# Changing an antibody Fv against ribosomal protein L21

The target was 50S ribosomal protein L21 from Thermodesulfobium.

Target sequence: MVYVLKIRGKEFLAAPGDKIKVPFIEGLSVGEKFVVENALVFDEEPEIRTSNVETLVEGSGKERTVIAFKYRPKKGYRNKKGNRQKFTLLRVSKI

Starting Fv, numbered sequentially along each chain: VH: EVQLQQSGPELVKPGASVKISCKASGYTITRLDMNWVKQSHGKSLEWIGDIYASYGKTSYNQKFKARATLTVDKSSSTAYMELRSLTSEDSAVYYCVKRVISRQTAGIEYVWGTGTTVTVSS VL: DIVMTQSPASLAVSLGQRATISCRASKSVKLGNGYALHWYQQKPGQPPKLLIYLSKFLASGVPVRFSGSGSGTDFTLNIHPVEEEDVATYYCQHYENRRATFGSGTKLEIK

Computed backbone of the complex, before any changes:
């Protein structure tokens, strides 16, 4: 069984029991349930179905920073370092 | 990992029947659900039908319903498609196709068989 | 049954350039948050191989130079940059209510 989860405008492929890293969701605490609505569900059955999929909030954090320098001596400045994006960890409920 | 090996080419006369086999192999095959597809001379693909245990029966494209029979033999992990009352329009490559769910990629795969060429000639 | 209309029927593209292939469904293929529209590649002498499922997801082992987009009834397969190994016929496909329908195919060639 595989889900297609749409969370904060992005799509995630996950199976029951998987942990996924999604864009940070404000107002959620570790241990809280988060329901993803209208997920696509498919398995060995011929029809692709829709369902609400329950997840469990397992934590949050920040992504590792990726830095790309473009140095231009004539101008005398550097690009600002990238900001770390916050994320929420969700565990997809087991069946 | 899942592989579908089909029977060899068939040369048959108009009005005859053909029965094509599709043997499934792989690490974990628990269901022998199967789809069948016709391709005429590298042209458009036509779905013939499927056999799914959960629906209890086969489902057919209406174009083929009167002449096609899909069966499975679980003990040999082999699916079969029989096509009866053949005409020159049935000359084509026939494929079995199986949906496989990959947990590692959390994705869907459609594994296609090796193809069976059927030539109907007088 | 739903009709899948592909365009163009054939396409010649120089190496390193972009190939764009269109598929139009006769009715919406929306399903929940996604679209039940898939893309296959068939190289000469080989069976078809799944490239993209649910309009945008790459199948296992498919290079990122393949991408899918679209919504409702209008869908696009993009290949950028085009490489020699991409010479093939490309098919869109829809499956719903135990019925599968394929587009007529688009043959890609290298100039």
């Amino acid at each position: 069984m595989v889900y297609v989860l749409k969370i904060r405008g992005k799509e995630f492929l996950a199976a029951p029991g998987d942990k996924i890293k999604v864009p940070f969701i404000e107002g959620l605490s570790v241990g809280e349930k988060f329901v993803v609505e209208n997920a696509l569900v498919f398995d060995e059955e011929p029809e692709i179905r829709t369902s609400n999929v329950e997840t469990l909030v397992e934590g949050s954090g920040k992504e590792r920073t990726v830095i790309a320098f473009k140095y231009r001596p004539k101008k005398g400045y550097r690009n600002k370092k990238g900001n770390r994006q916050k994320f929420t960890l969700l565990r997809v409920s087991k069946i | 990992e899942v592989q579908l090996q089909q029977s060899g080419p068939e040369l048959v006369k108009p009005g005859a029947s053909v029965k094509i086999s599709c043997k499934a192999s792989g690490y974990t095959i628990t269901r022998l659900d199967m789809n069948w597809v016709k391709q005429s001379h590298g042209k458009s693909l036509e779905w013939i039908g499927d056999i799914y245990a959960s629906y209890g029966k086969t489902s057919y494209n209406q174009k083929f319903k009167a002449r096609a029979t899909l069966t499975v033999d679980k003990s040999s992990s082999t699916a079969y498609m029989e096509l009866r009352s053949l005409t020159s329009e049935d000359s084509a490559v026939y494929y079995c196709v199986k949906r496989v769910i990959s947990r590692q990629t959390a994705g869907i795969e459609y594994v296609w068989g090796t193809g069976t060429t059927v030539t109907v000639s007088s | 049954d739903i009709v899948m209309t592909q365009s163009p029927a054939s396409l010649a593209v120089s190496l390193g350039q972009r190939a764009t292939i269109s598929c139009r469904a006769s009715k919406s293929v929306k399903l929940g948050n996604g679209y039940a529209l898939h893309w296959y590649q068939q190289k000469p002498g080989q069976p078809p191989k799944l490239l993209i499922y649910l309009s945008k997801f790459l199948a296992s082992g498919v290079p990122v130079r393949f991408s899918g987009s679209g919504s409702g009834t209008d869908f696009t397969l993009n290949i950028h940059p085009v490489e020699e190994e991409d010479v093939a016929t490309y098919y869109c496909q829809h499956y719903e209510n135990r019925r599968a329908t394929f587009g007529s195919g688009t043959k890609l060639e290298i100039k």

All structures and effects on binding described here were computed rather than measured.

## Variant 1: VH R99V, R103L and A106G

These CDR-H3 changes were expected to hurt binding badly. VH R99 had hydrogen-bonded to the target backbone at E45 and P46, VH R103 had done so at P16, and VH A106 had rested on target L13 and A14. The variant could not be placed reliably, plausibly because the replacements gave up these anchors together.

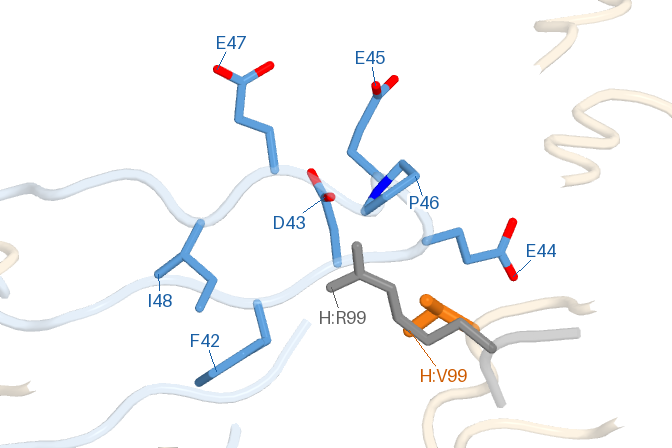
VH R99V near target E45 and P46, with the old side chain gray, the new one orange and the target blue. Each close-up shows one of several predicted models, with close polar atoms joined by dashes; only those that persist from model to model count as bonds in the text.

## Variant 2: VH I101V and R103Q, VL N33F

This set was expected to help and became the working design. In CDR-L1, VL F33 traded hydrogen bonds with the backbone of target N38 for packing across target strand residues V4, K6, E11 and L40. VH V101 added target M1 and F42 to its contacts with V2 and D43, while VH Q103 kept target A15 but lost the P16 bond. Broader nonpolar contact probably outweighed the lost hydrogen bonds.

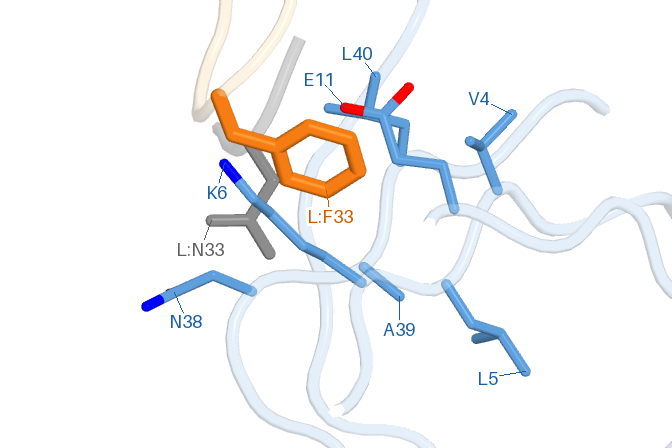
VL N33F beside target V4, K6, E11, N38 and L40.

## Variant 3: VH S54T, VL L54W

The pair was predicted to hurt and was dropped. In CDR-H2, VH T54 lost serine's marginal contact with target E45. In CDR-L2, VL W54 reached target L40 and I48 as well as F42, so the contacts did not readily explain the decline.

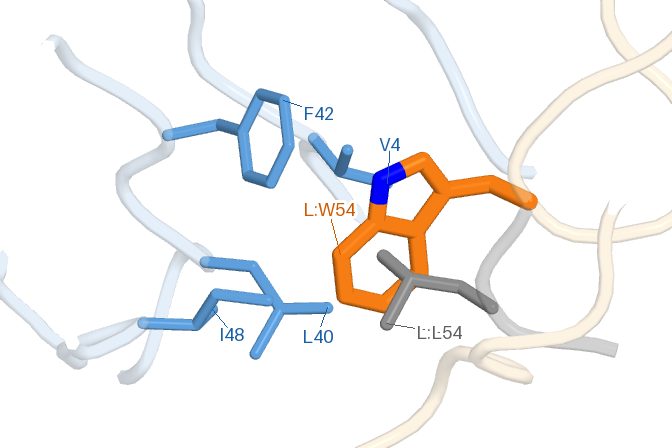
VL L54W with target L40, F42 and I48.

## Variant 4: VH V101D and G107L, VL G34V

Predicted binding suffered, and the working design stood. VH L107 in CDR-H3 met target L13, and VL V34 in CDR-L1 met target L40, but VH D101 only grazed target M1 and the Fv shifted. A carboxylate probably suited neither the nonpolar patch that valine had covered nor the acidic target D43.

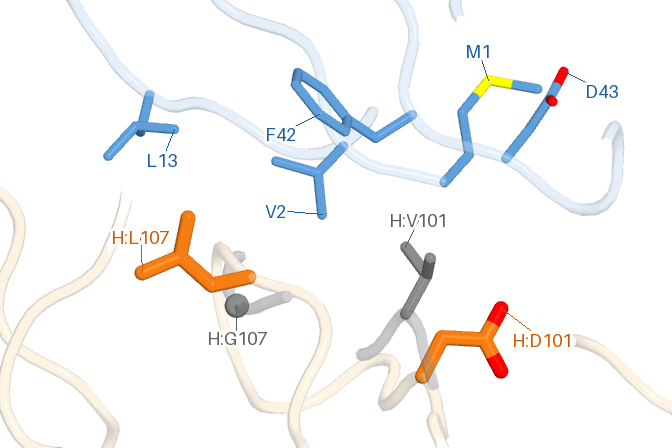
VH V101D and G107L among target M1, V2, L13, F42 and D43.

## Variant 5: VH G107T, VL G34L

Replacing these glycines was expected to help, and both changes were kept. VL L34 lay against target V4 and L40, nonpolar surface that glycine had hardly reached. VH T107 still only brushed target V2, although VH Q103 gained a hydrogen bond to the backbone of target M1. These gains may have offset the packing lost by VL Y53 and Y95.

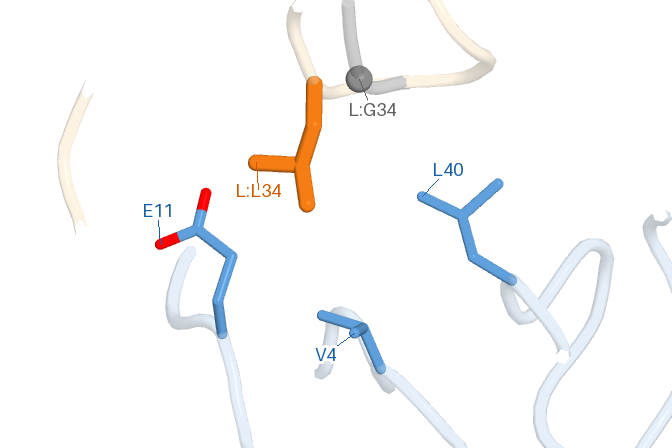
VL G34L next to target V4, E11 and L40.

## Variant 6: VH D33Y and Y52D, VL F57L

Together these were predicted to help, so they were carried forward. In CDR-H1, VH D33 had sat near the like-charged target E44. Tyrosine removed that charge and took over packing on target P46 from VH position 52 in CDR-H2, while VH K98 gained a salt bridge to target E44. Better charge matching was a likely benefit. In CDR-L2, VL L57 kept target E11 but let go of V4.

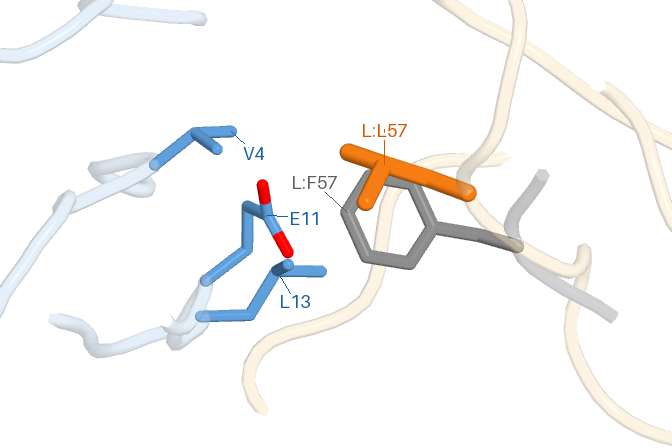
VL F57L alongside target V4, E11 and L13.

## Variant 7: VH T107F, VL F33W

The larger side chains were expected to hurt and were not kept. VH F107 stayed at the fringe of target V2. VL W33 retained target V4, L5 and K6 and added E11 and N38, while VL K56 lost its packing on target E11. The contacts offered no clear cause.

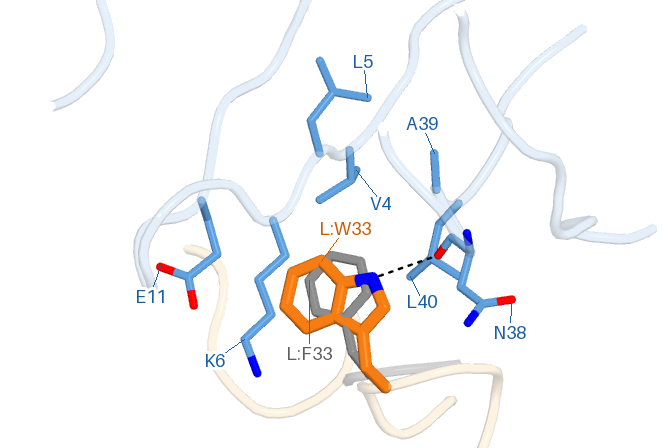
VL F33W facing target V4, L5, K6, E11 and N38.

## Variant 8: VH V101I, VL F33N and L34G

Restoring these starting residues hurt predicted binding, so the working design stayed. VH I101 touched the same target residues as valine. VL N33 recovered hydrogen bonds to the target backbone but gave up packing on V4 and L5, and VL G34 nearly lost target L40. This suggested that the strands rewarded nonpolar cover more than polar bonds.

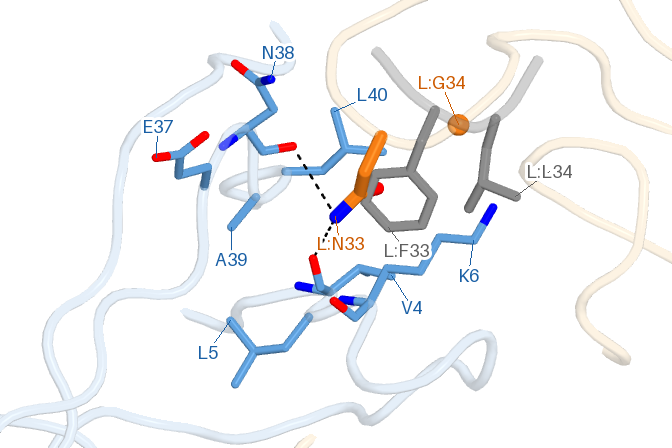
VL F33N and L34G near target V4, K6, N38 and L40.

## Variant 9: VH K98R and I108W, VL R98L

This combination was expected to hurt severely and was discarded. In CDR-H3, VH R98 kept the positive charge but lost the salt bridge to target E44, perhaps because arginine's geometry did not fit. VH W108 exchanged target V2 for I48 while keeping F42. In CDR-L3, VL L98 still rested on target P46.

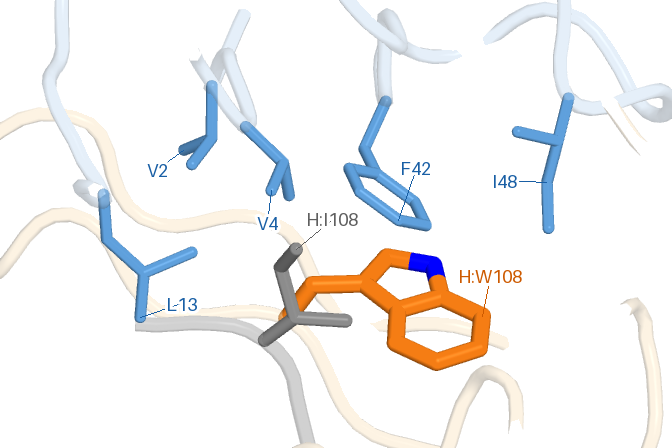
VH I108W with target V2, F42 and I48.

## Variant 10: VH V100L and V101I, VL F33N

The prediction was that these would hurt, and none was retained. In CDR-H3, VH L100 lost a faint contact with target E44, and VH I101 kept valine's partners. VL N33 made a backbone hydrogen bond to target K6 in place of the ring's packing, again probably a poor exchange.

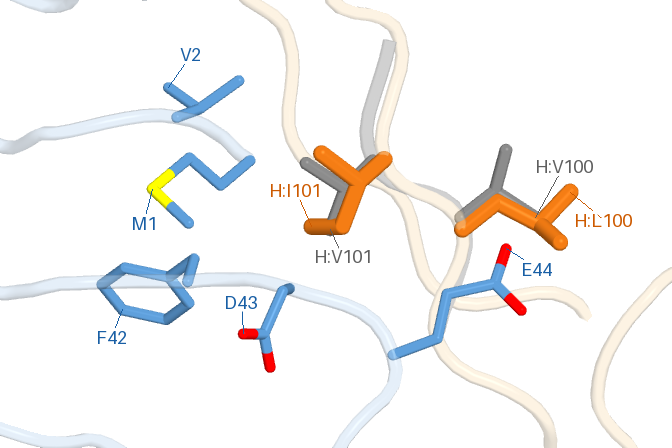
VH V100L and V101I beside target M1, V2, F42, D43 and E44.

## Variant 11: VH V101L, VL L54M

These changes were expected to make little difference and were not adopted. VH L101 lost target M1 and V2, whereas VL M54 added target L40 to F42. Losses and gains in packing may have cancelled.

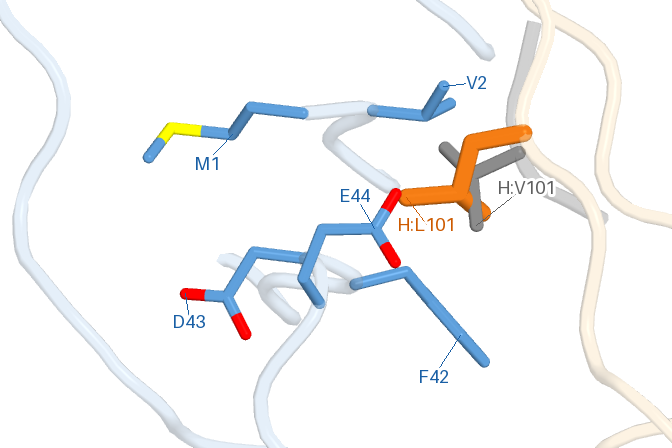
VH V101L near target M1, V2, F42 and D43.

## Variant 12: VH K98Y, V101I and I108M

This CDR-H3 set was predicted to hurt and was set aside. VH Y98 could not form lysine's salt bridge to target E44, VH I101 lost target M1, and VH M108 lost target V2. Either the missing charge pair or the thinner packing could have been responsible.

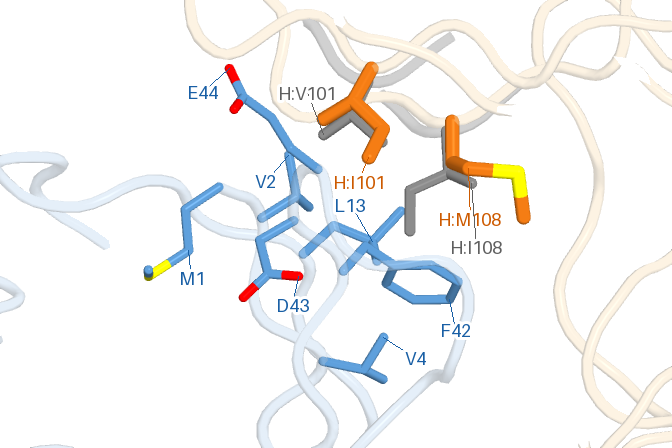
VH V101I and I108M around target M1, V2, F42 and D43.

## Variant 13: VH A106G, VL L57F

The pair was expected to hurt greatly, leaving the working design unchanged. Without alanine's methyl group, VH G106 lost its packing on target A14 and may have loosened CDR-H3. VL F57 regained target V4, but its own effect could not be separated from the glycine's.

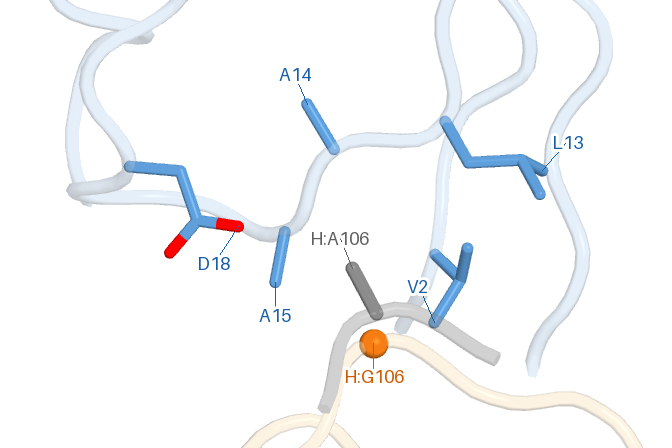
VH A106G next to target V2, L13 and A14.

## Variant 14: VH T107W, VL F33Y

Modelled binding was hurt badly, and neither change survived. VH W107 only skimmed target V2 and L13 despite its bulk. VL Y33 hydrogen-bonded to the backbone of target V4 and packed against K6 and E11, but no longer against V4 or L5. With other contacts gained, the size of the decline remained unexplained.

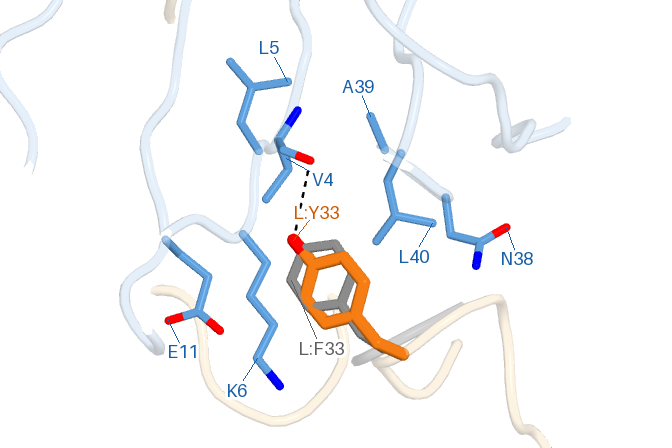
VL F33Y among target V4, L5, K6 and E11.

## Variant 15: VH R31N and S54K

These were expected to help, and both joined the working design. VH K54 in CDR-H2 took over the salt bridge to target E45 from VH R31 in CDR-H1. The smaller VH N31 hydrogen-bonded to the backbone of target E44, and VH T30 and V101 also gained hydrogen bonds to that glutamate. Moving the charge apparently let the Fv engage this acidic loop more closely.

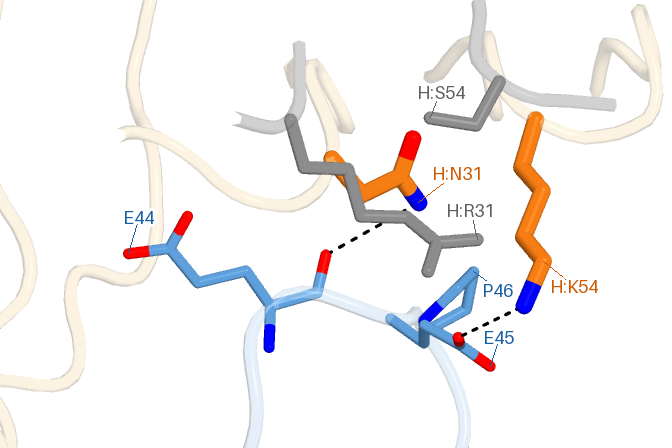
VH R31N and S54K with target E44, E45 and P46.

## Variant 16: VH N31R, VL L57F

The two reversions were predicted to hurt and were rejected. VH R31 regained its salt bridge to target E45, but the hydrogen bonds from VH positions 30 and 31 to target E44 disappeared. VL F57 added target V4 and L13. The bonds around target E44 seemed worth more than these gains, though phenylalanine may also have carried a cost.

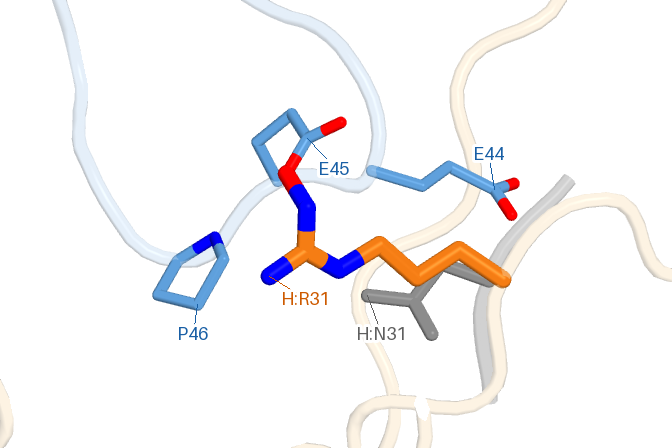
VH N31R beside target E44, E45 and P46.

## Variant 17: VH Y33L and K98R, VL F33E

This set was expected to hurt and was not taken forward. VH L33 still met target P46, but VH R98 again failed to pair with target E44. VL E33 contacted target K6 and N38 while leaving V4 and L5, probably a poor use of that nonpolar surface.

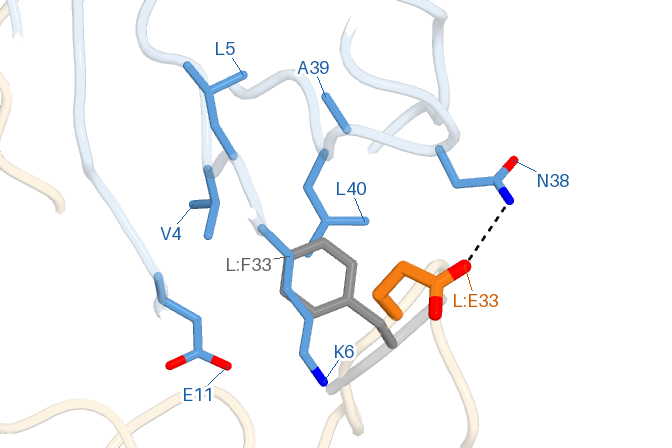
VL F33E near target V4, L5, K6 and N38.

## The final design and what the predictions favored

Variant 15 was the best overall, with predicted binding far better than at the start. It carried VH R31N, D33Y, Y52D, S54K, I101V, R103Q and G107T, plus VL N33F, G34L and F57L.

Final sequences: VH: EVQLQQSGPELVKPGASVKISCKASGYTITNLYMNWVKQSHGKSLEWIGDIDAKYGKTSYNQKFKARATLTVDKSSSTAYMELRSLTSEDSAVYYCVKRVVSQQTATIEYVWGTGTTVTVSS VL: DIVMTQSPASLAVSLGQRATISCRASKSVKLGFLYALHWYQQKPGQPPKLLIYLSKLLASGVPVRFSGSGSGTDFTLNIHPVEEEDVATYYCQHYENRRATFGSGTKLEIK

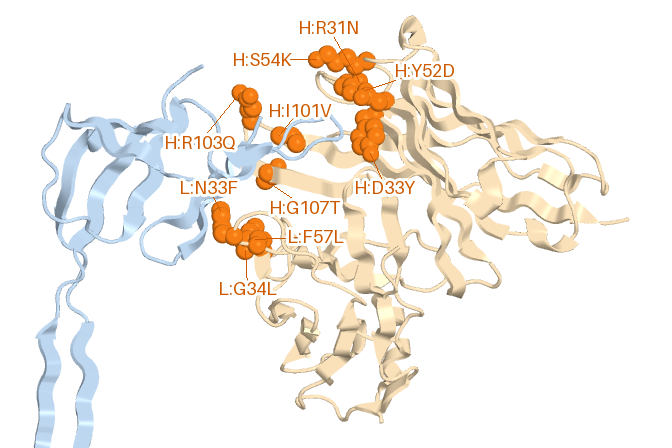
The final complex, with the target pale blue, the Fv pale orange and side chains that differ from the start as orange spheres.

Because changes always came in groups, the preferences at single positions were inferences. Around the target's acidic loop, the predictions favored lysines at VH 98 and 54 to pair with target E44 and E45, small hydrogen-bonding residues at VH 30 and 31, and tyrosine at VH 33 against target P46.

On the nonpolar surface, they favored moderate hydrophobic side chains: VH V101 and I108 around target V2 and F42, VH A106 on target A14, VL F33 across target V4, L5 and K6, and VL L34 on target L40.

They disfavored sets that put acids at VH 33 or 101, glycine at VH 106 or large rings at VH 107, restored phenylalanine at VL 57, or replaced VH K98 or VL F33. Every variant that introduced tryptophan was predicted to bind worse, even when the ring reached more of the target.